# Fitting an antibody around a lysine on citrate lyase acyl carrier protein

A lysine projects from a helix of bacterial citrate lyase acyl carrier protein, offering a binder both a charged tip and a long hydrocarbon stem to lean on. The binder here is an antibody Fv, with residues numbered sequentially along each chain. Every structure and binding outcome below comes from computation, with no experimental measurement behind it.

Target sequence: MSDILKTAQAGTLESADIMITVSAAELGSGIRIELVSPTMKQYGAQIRQTIGKVLTANGIADAVVHANDKGALDYTIEARTQTAIDRALGRGGN

Starting design: VH: EVQLVQSGAEVKKPGSSVKVSCKASGYTFTDYGISWVRQAPGQGLEWMGEISLAFGKAYYAQKFQGRVTITADESTSTAYMELSSLRSEDTAVYYCARTDEFSIVLDYWGQGTLVTVSS VL: NFMLTQPHSVSESPGKTVTISCTRSSGSIGRYIVQWYQQRPGSAPTTVIYRNSNRFSGVPDRFSGSIDSSSNSASLTISGLKTEDEADYYCQSYELSTHYYVFGGGTKLTVL

Folding the sequences together gives this model.
């Protein structure tokens, strides 16, 4: 398992938002992203790369991510992914 | 097999511009970025910028902002770096490299293009 | 932007083990991701290690990468040194806020 302490979530299912859920994964499994998006064909690769980039930049090598996109812009995706990571690592507090 | 093949060496005068090409093959060109990295004689690697084909956007190191333009032609799988207002300190080998933005690595590199700026 | 500091040079005998350090100047909370590149004289860089410890395709298992979050540093370790390992080695990281790829200054490895 990576440094992930718990499954954690950020975002909403409202229009122009994305719900990001980050869970621990087995050591060496890599980052796996399960994406649901109304713009999958047009922006799916972009959304995946944004999520993966944020995870990797935070030193996370192994994780499962569920992403339910409702048309979020890249800035929103970055912000929600960062918040979910912080929560999953126990950094975000309450 | 991933390959990045760059255009040949160039000799330029101060104040002119240079445009280096980088032809990619062996992968889906639009799934990755292309970074440009230079290396002055006897010096280290210096990242100049990237064109991200997945995002359709170019990013530039602040040092080069305003002098560098990075573009790509998807139909030929070719990226370009143009550096303007050349000075003698721009003499360097210029590399292109495929950027895996997911893993944040420059995983495959071109052979390099020597640009010499002299009067 | 943060900086990555490497020793200017290291040397060691064939068959021995060498470690090359890469120290980050700021940002100390365990958020350290590092790649390593090898550049032989007159050649383009090639990828050795990515995401701290993963060997790139074709890289011998005598190359290993590690990270120490407490000291904000990464290490490339080469065991069973061969003369062909003589090269410059660069670490690289990434600053998300500026979308900037940061290289260390490079380390010249001499195999004596």
């Amino acid at each position: 398992m990576s440094d992930i302490l718990k499954t954690a979530q950020a975002g909403t299912l409202e229009s122009a938002d994305i719900m990001i859920t980050v869970s621990a994964a087995e050591l060496g499994s890599g980052i796996r992203i399960e994406l649901v998006s109304p713009t999958m064909k047009q922006y799916g690769a972009q959304i995946r790369q944004t999520i993966g980039k944020v995870l990797t930049a935070n030193g996370i090598a192994d994780a499962v991510v569920h992403a339910n996109d409702k048309g979020a812009l890249d800035y929103t995706i970055e912000a929600r992914t960062q918040t979910a990571i912080d929560r999953a690592l126990g950094r975000g507090g309450n | 097999e991933v390959q990045l093949v760059q255009s040949g060496a160039e000799v330029k005068k101060p104040g002119s511009s240079v445009k280096v090409s980088c032809k990619a093959s062996g992968y889906t060109f639009t799934d990755y970025g292309i970074s440009w990295v230079r290396q002055a004689p006897g010096q280290g690697l210096e990242w100049m910028g990237e064109i991200s084909l997945a995002f359709g956007k170019a990013y530039y190191a602040q040092k080069f902002q305003g002098r560098v333009t990075i573009t790509a032609d998807e139909s030929t799988s070719t990226a370009y770096m143009e550096l303007s207002s050349l000075r003698s300190e721009d003499t360097a080998v210029y590399y292109c490299a495929r950027t895996d933005e997911f893993s944040i690595v420059l995983d495959y590199w071109g052979q390099g293009t020597l640009v010499t700026v002299s009067s | 932007n943060f900086m990555l500091t490497q020793p200017h040079s290291v040397s060691e005998s064939p068959g021995k083990t060498v470690t090359i350090s890469c120290t980050r100047s700021s940002g100390s909370i365990g958020r350290y991701i590092v790649q390593w590149y090898q550049q032989r004289p007159g050649s383009a860089p090639t990828t050795v290690i990515y995401r701290n410890s993963n060997r790139f395709s074709g890289v011998p298992d005598r190359f290993s990468g590690s990270i120490d979050s407490s000291s904000n540093s990464a290490s490339l370790t080469i065991s069973g040194l061969k003369t062909e390992d003589e090269a410059d080695y660069y670490c690289q990281s990434y600053e998300l806020s500026t979308h900037y790829y940061v290289f260390g200054g490079g380390t010249k490895l001499t195999v004596l």

The lysine is target K53. Each step makes one or more substitutions in the incumbent, the best design so far, and is judged against it.

## 1. Light-chain Y94→F

Q: Light-chain Y94, in CDR-L3, rests against target K53 and A57. What follows from removing its hydroxyl?

A: The variant ranks lower and is set aside. It yields no reliable model of the complex, so its contacts are unknown. The hydroxyl may support the loop or its polar surroundings, since the ring alone seems insufficient.

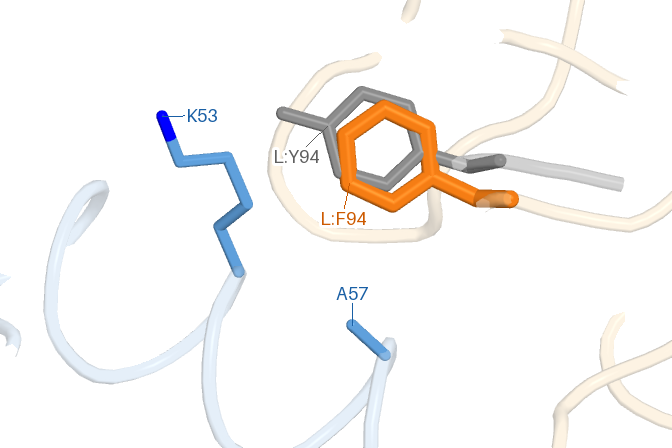
Light-chain Y94→F beside target K53 and A57, with the old side chain gray, the new one orange and target residues blue. Here and below, any dashes link polar atoms that lie close in one sampled model; the text follows the consensus of the predictions, so the two can differ.

## 2. Heavy-chain I104→W

Q: Heavy-chain I104, in CDR-H3, lies against target T56 and A57. How does tryptophan fare there?

A: It is predicted to bind more weakly, so isoleucine stays. The antibody cannot be placed with confidence, perhaps because an indole needs more room than the helix leaves.

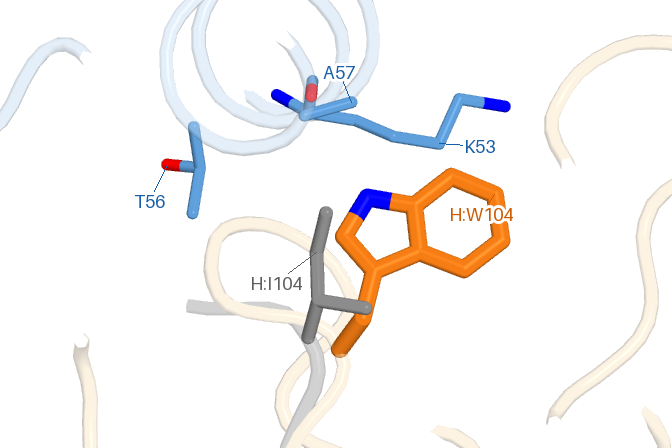
Heavy-chain I104→W, overlaid on the earlier pose, near target K53, T56 and A57.

## 3. Light-chain I33→Q

Q: Light-chain I33, in CDR-L1, touches target T56 and G59, where the helix runs into a loop. What does glutamine do?

A: The predicted effect is negative, and the incumbent stands. No dependable pose emerges. Plausibly, a polar amide pays to shed water in a spot that isoleucine fills cheaply.

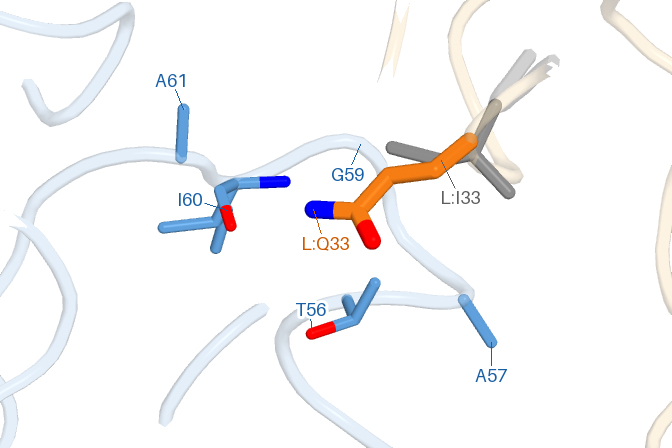
Light-chain I33→Q, overlaid on the earlier pose, near target T56, G59 and A61.

## 4. Light-chain L96→Y

Q: Light-chain L96, in CDR-L3, nestles among target K53, V54 and A57. How does tyrosine compare?

A: Tyrosine is expected to hurt and is dropped. Its binding geometry is uncertain, but a rigid ring may fit this patch less well than leucine's compact fork.

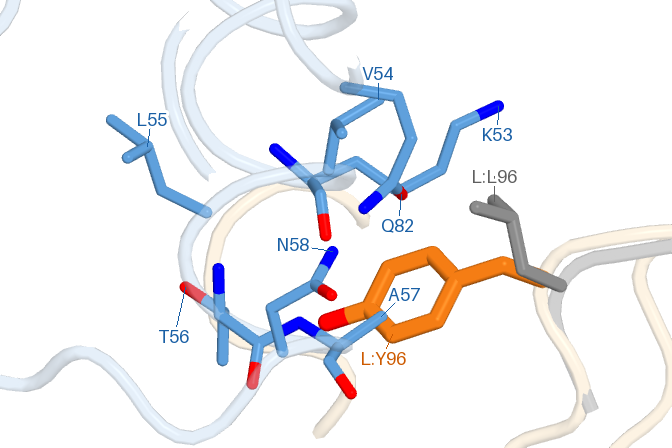
Light-chain L96→Y, overlaid on the earlier pose, near target K53, V54, A57 and Q82.

## 5. Light-chain R51→W

Q: Light-chain R51, in CDR-L2, hydrogen-bonds to the backbone of target A61. What happens with tryptophan?

A: The design ranks lower, and arginine is retained. With no trustworthy pose, one can only infer that tryptophan lacks the flexible reach that brings arginine to the target loop.

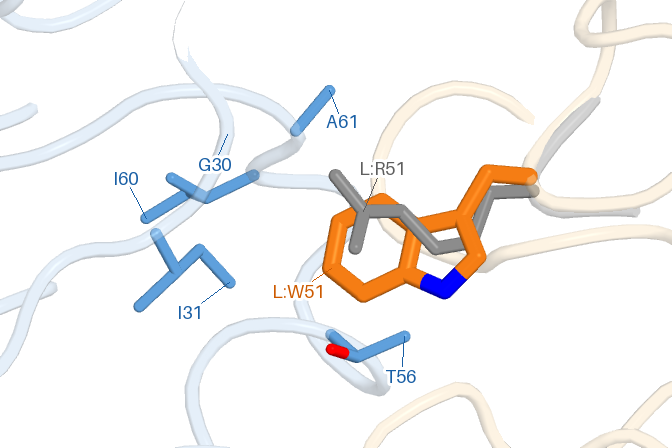
Light-chain R51→W, overlaid on the earlier pose, near target G30, I60 and A61.

## 6. Heavy-chain A54→D / light-chain G30→P

Q: Heavy-chain A54, in CDR-H2, makes a backbone hydrogen bond to target Q46, while light-chain G30, in CDR-L1, grazes target N58. What do aspartate and proline bring?

A: The pair is predicted to bind more weakly and is discarded. The complex is unresolved. The added charge or proline's backbone constraint could be responsible, and this step cannot separate them.

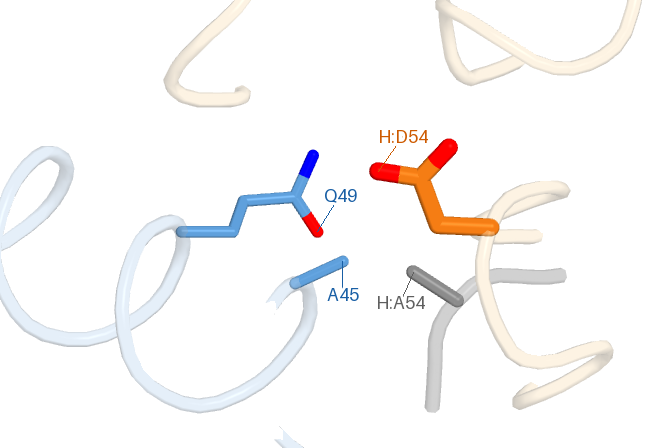
Heavy-chain A54→D beside target A45 and Q49.

## 7. Light-chain L96→W

Q: Light-chain L96 still contacts target K53, V54 and A57. What is the effect of tryptophan here?

A: The predicted effect is negative, so leucine remains. No convincing arrangement is found. Together with tyrosine's result, this suggests limited room for large aromatics.

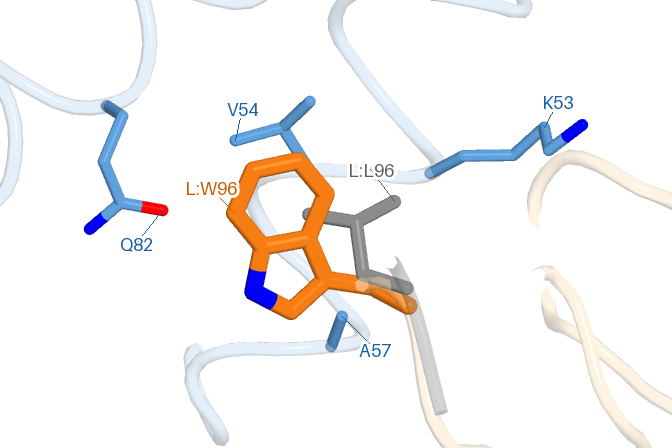
Light-chain L96→W beside target K53, V54, A57 and Q82.

## 8. Heavy-chain D31→I / light-chain Y94→A

Q: Heavy-chain D31, in CDR-H1, forms a backbone hydrogen bond to target Q49, and light-chain Y94 covers target K53 and A57. How do isoleucine and alanine fare?

A: They rank lower, and neither is kept. The pose is too uncertain to read. Losing tyrosine's packing is a plausible cost, though the heavy-chain substitution may contribute.

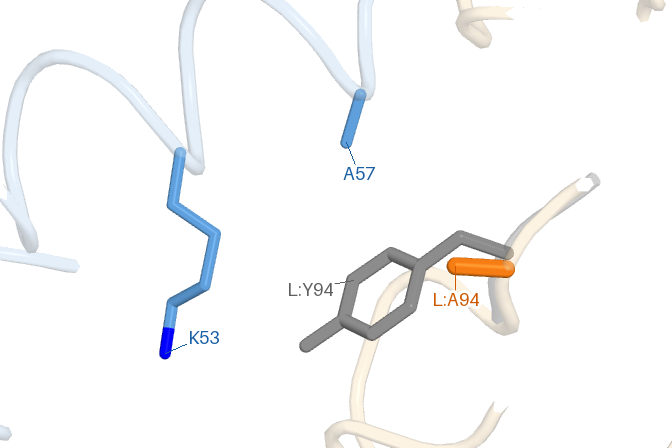
Light-chain Y94→A, overlaid on the earlier pose, near target K53 and A57.

## 9. Heavy-chain I104→L

Q: Heavy-chain I104 sits against target T56 and A57. What changes with its isomer, leucine?

A: This variant is predicted to bind more tightly and becomes the incumbent. Leucine keeps those contacts and also reaches target K53. Moving the branch farther from the backbone probably lets it meet the lysine's stem without adding bulk.

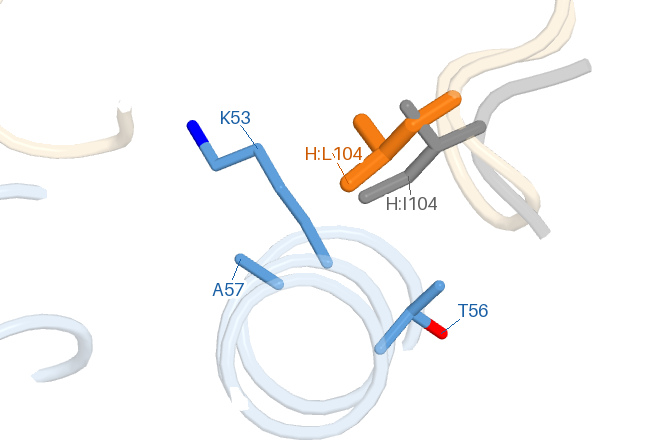
Heavy-chain I104→L beside target K53, T56 and A57.

## 10. Heavy-chain E101→A / light-chain L96→F

Q: Heavy-chain E101, in CDR-H3, just brushes target K53, while light-chain L96 meets target K53, V54 and A57. What do alanine and phenylalanine do?

A: The pair ranks far lower and is dropped, with no credible pose. Another aromatic at light-chain position 96 fits the earlier pattern, but the loss of glutamate cannot be excluded as a cause.

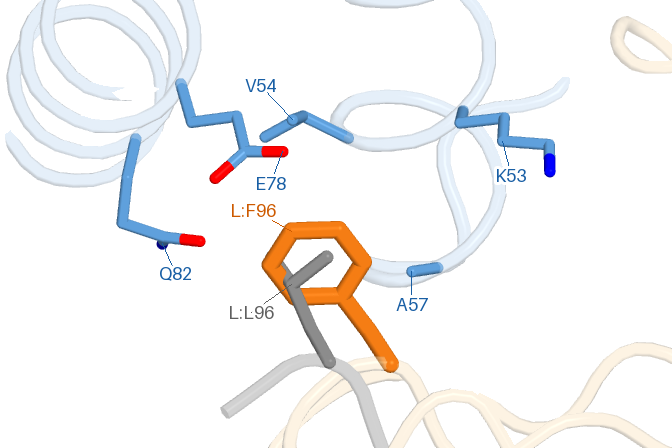
Light-chain L96→F beside target K53, V54, A57, E78 and Q82.

## 11. Heavy-chain L104→T

Q: Heavy-chain L104 spans target K53, T56 and A57. How does threonine compare?

A: It is expected to hurt greatly, so leucine stays. Its contacts cannot be modelled reliably. Being shorter and more polar, threonine probably leaves the helix poorly covered.

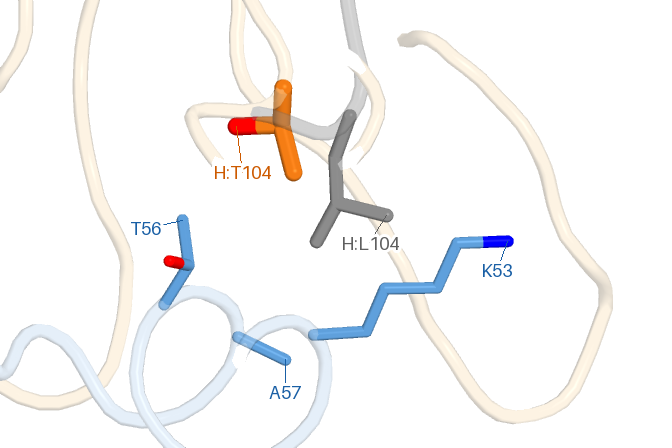
Heavy-chain L104→T beside target K53, T56 and A57.

## 12. Heavy-chain F55→K / F102→I

Q: In the incumbent, heavy-chain F55, in CDR-H2, touches target Q49 and D74. Heavy-chain F102, in CDR-H3, lies against target I31, I33 and G52, with a backbone hydrogen bond to T56. What follows when lysine and isoleucine replace these rings?

A: The design is predicted to bind far more tightly, and both substitutions are carried forward. Heavy-chain K55 forms a salt bridge with target D74, hydrogen-bonds to T50 and leans on Q46, although it sits near the like charge of target K53. Heavy-chain I102 keeps the backbone bond and contacts target I31, Q49 and G52.

Elsewhere, heavy-chain E101 gains target Q49, light-chain I33 gains target A61, and heavy-chain L104 loses target A57. Pairing the aspartate with a positive charge is an attractive explanation, but neither substitution is tested alone.

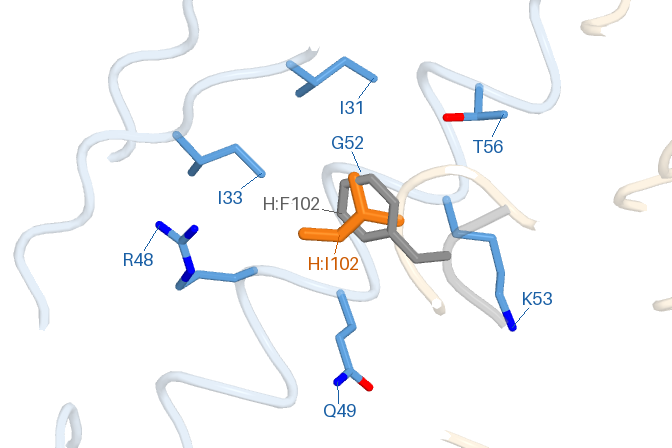
Heavy-chain F102→I beside target I31, I33, Q49, G52 and T56.

## 13. Light-chain I33→F

Q: Light-chain I33 now contacts target T56, G59, I60 and A61. What does phenylalanine do there?

A: The predicted effect is strongly negative, and isoleucine is retained. No firm pose results. Since glutamine also ranks lower, this corner seems to require both nonpolar character and a compact shape.

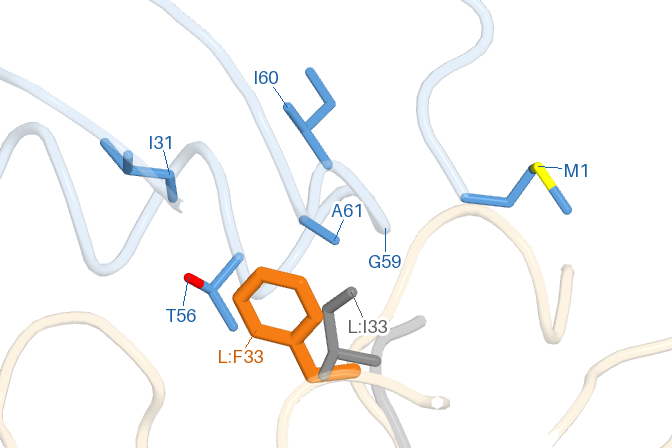
Light-chain I33→F, overlaid on the earlier pose, near target T56, G59, I60 and A61.

## 14. Heavy-chain E101→L

Q: Heavy-chain E101 now rests against target Q49. How does leucine fare?

A: Leucine is expected to help and joins the incumbent. It touches the same glutamine, so the contacts do not explain the gain. An uncharged side chain may simply cost less to bury.

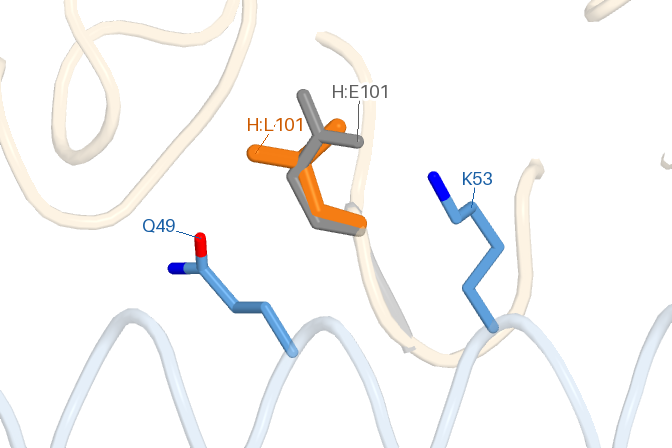
Heavy-chain E101→L beside target Q49 and K53.

## 15. Heavy-chain S103→L / light-chain Y32→K

Q: Heavy-chain S103, in CDR-H3, skims target T56, and light-chain Y32, in CDR-L1, hardly reaches target G59. What do leucine and lysine bring?

A: The variant ranks far lower, leaving the incumbent in place. The leucine only grazes target T56, and the lysine target A57. Heavy-chain I102 trades target I31 for Q49, heavy-chain L104 regains target A57, and light-chain I33 loses target I60 and A61. Either substitution may be unsettling its neighbors.

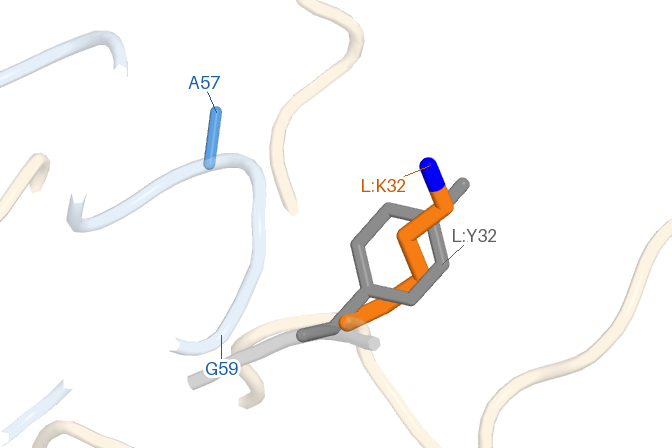
Light-chain Y32→K beside target A57 and G59.

## What this target wants

The best design comes from step 14 and carries heavy-chain F55→K / E101→L / F102→I / I104→L, with the light chain unchanged. It ranks far higher than the start, and its interface is modelled with confidence.

Final design: VH: EVQLVQSGAEVKKPGSSVKVSCKASGYTFTDYGISWVRQAPGQGLEWMGEISLAKGKAYYAQKFQGRVTITADESTSTAYMELSSLRSEDTAVYYCARTDLISLVLDYWGQGTLVTVSS VL: NFMLTQPHSVSESPGKTVTISCTRSSGSIGRYIVQWYQQRPGSAPTTVIYRNSNRFSGVPDRFSGSIDSSSNSASLTISGLKTEDEADYYCQSYELSTHYYVFGGGTKLTVL

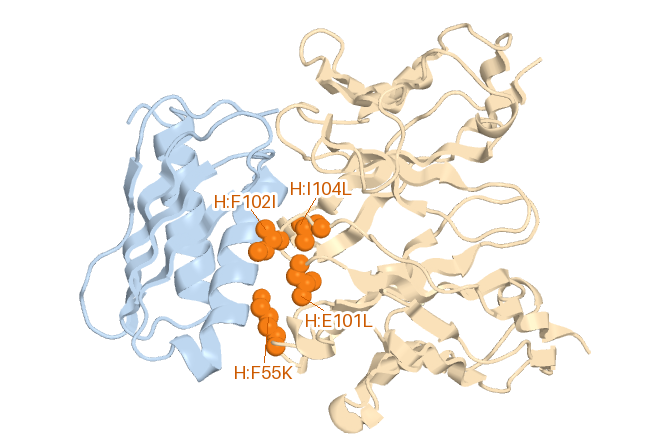
The whole final complex, with the target pale blue, the binder pale orange and side chains that differ from the start as orange spheres.

The predictions favor medium-sized aliphatic side chains along the target helix. In the heavy chain, that means leucine at 101 against target Q49, leucine at 104 against target K53 and T56, and isoleucine at 102 against target I31 and G52. That isoleucine is favored jointly with heavy-chain K55, whose charged tip meets target D74 and T50.

In the light chain, the predictions favor keeping I33 at the helix's end, R51 beside target G30 and A61, and Y94 and L96 around target K53 and A57.

They disfavor aromatics at heavy-chain 104 and light-chain 33, 51 and 96, polar replacements at heavy-chain 104 and light-chain 33, and removal of the hydroxyl from light-chain Y94. Even the peripheral heavy-chain S103 and light-chain Y32 are best left alone on this evidence. Along this helix, matching shape is expected to count for more than adding bulk.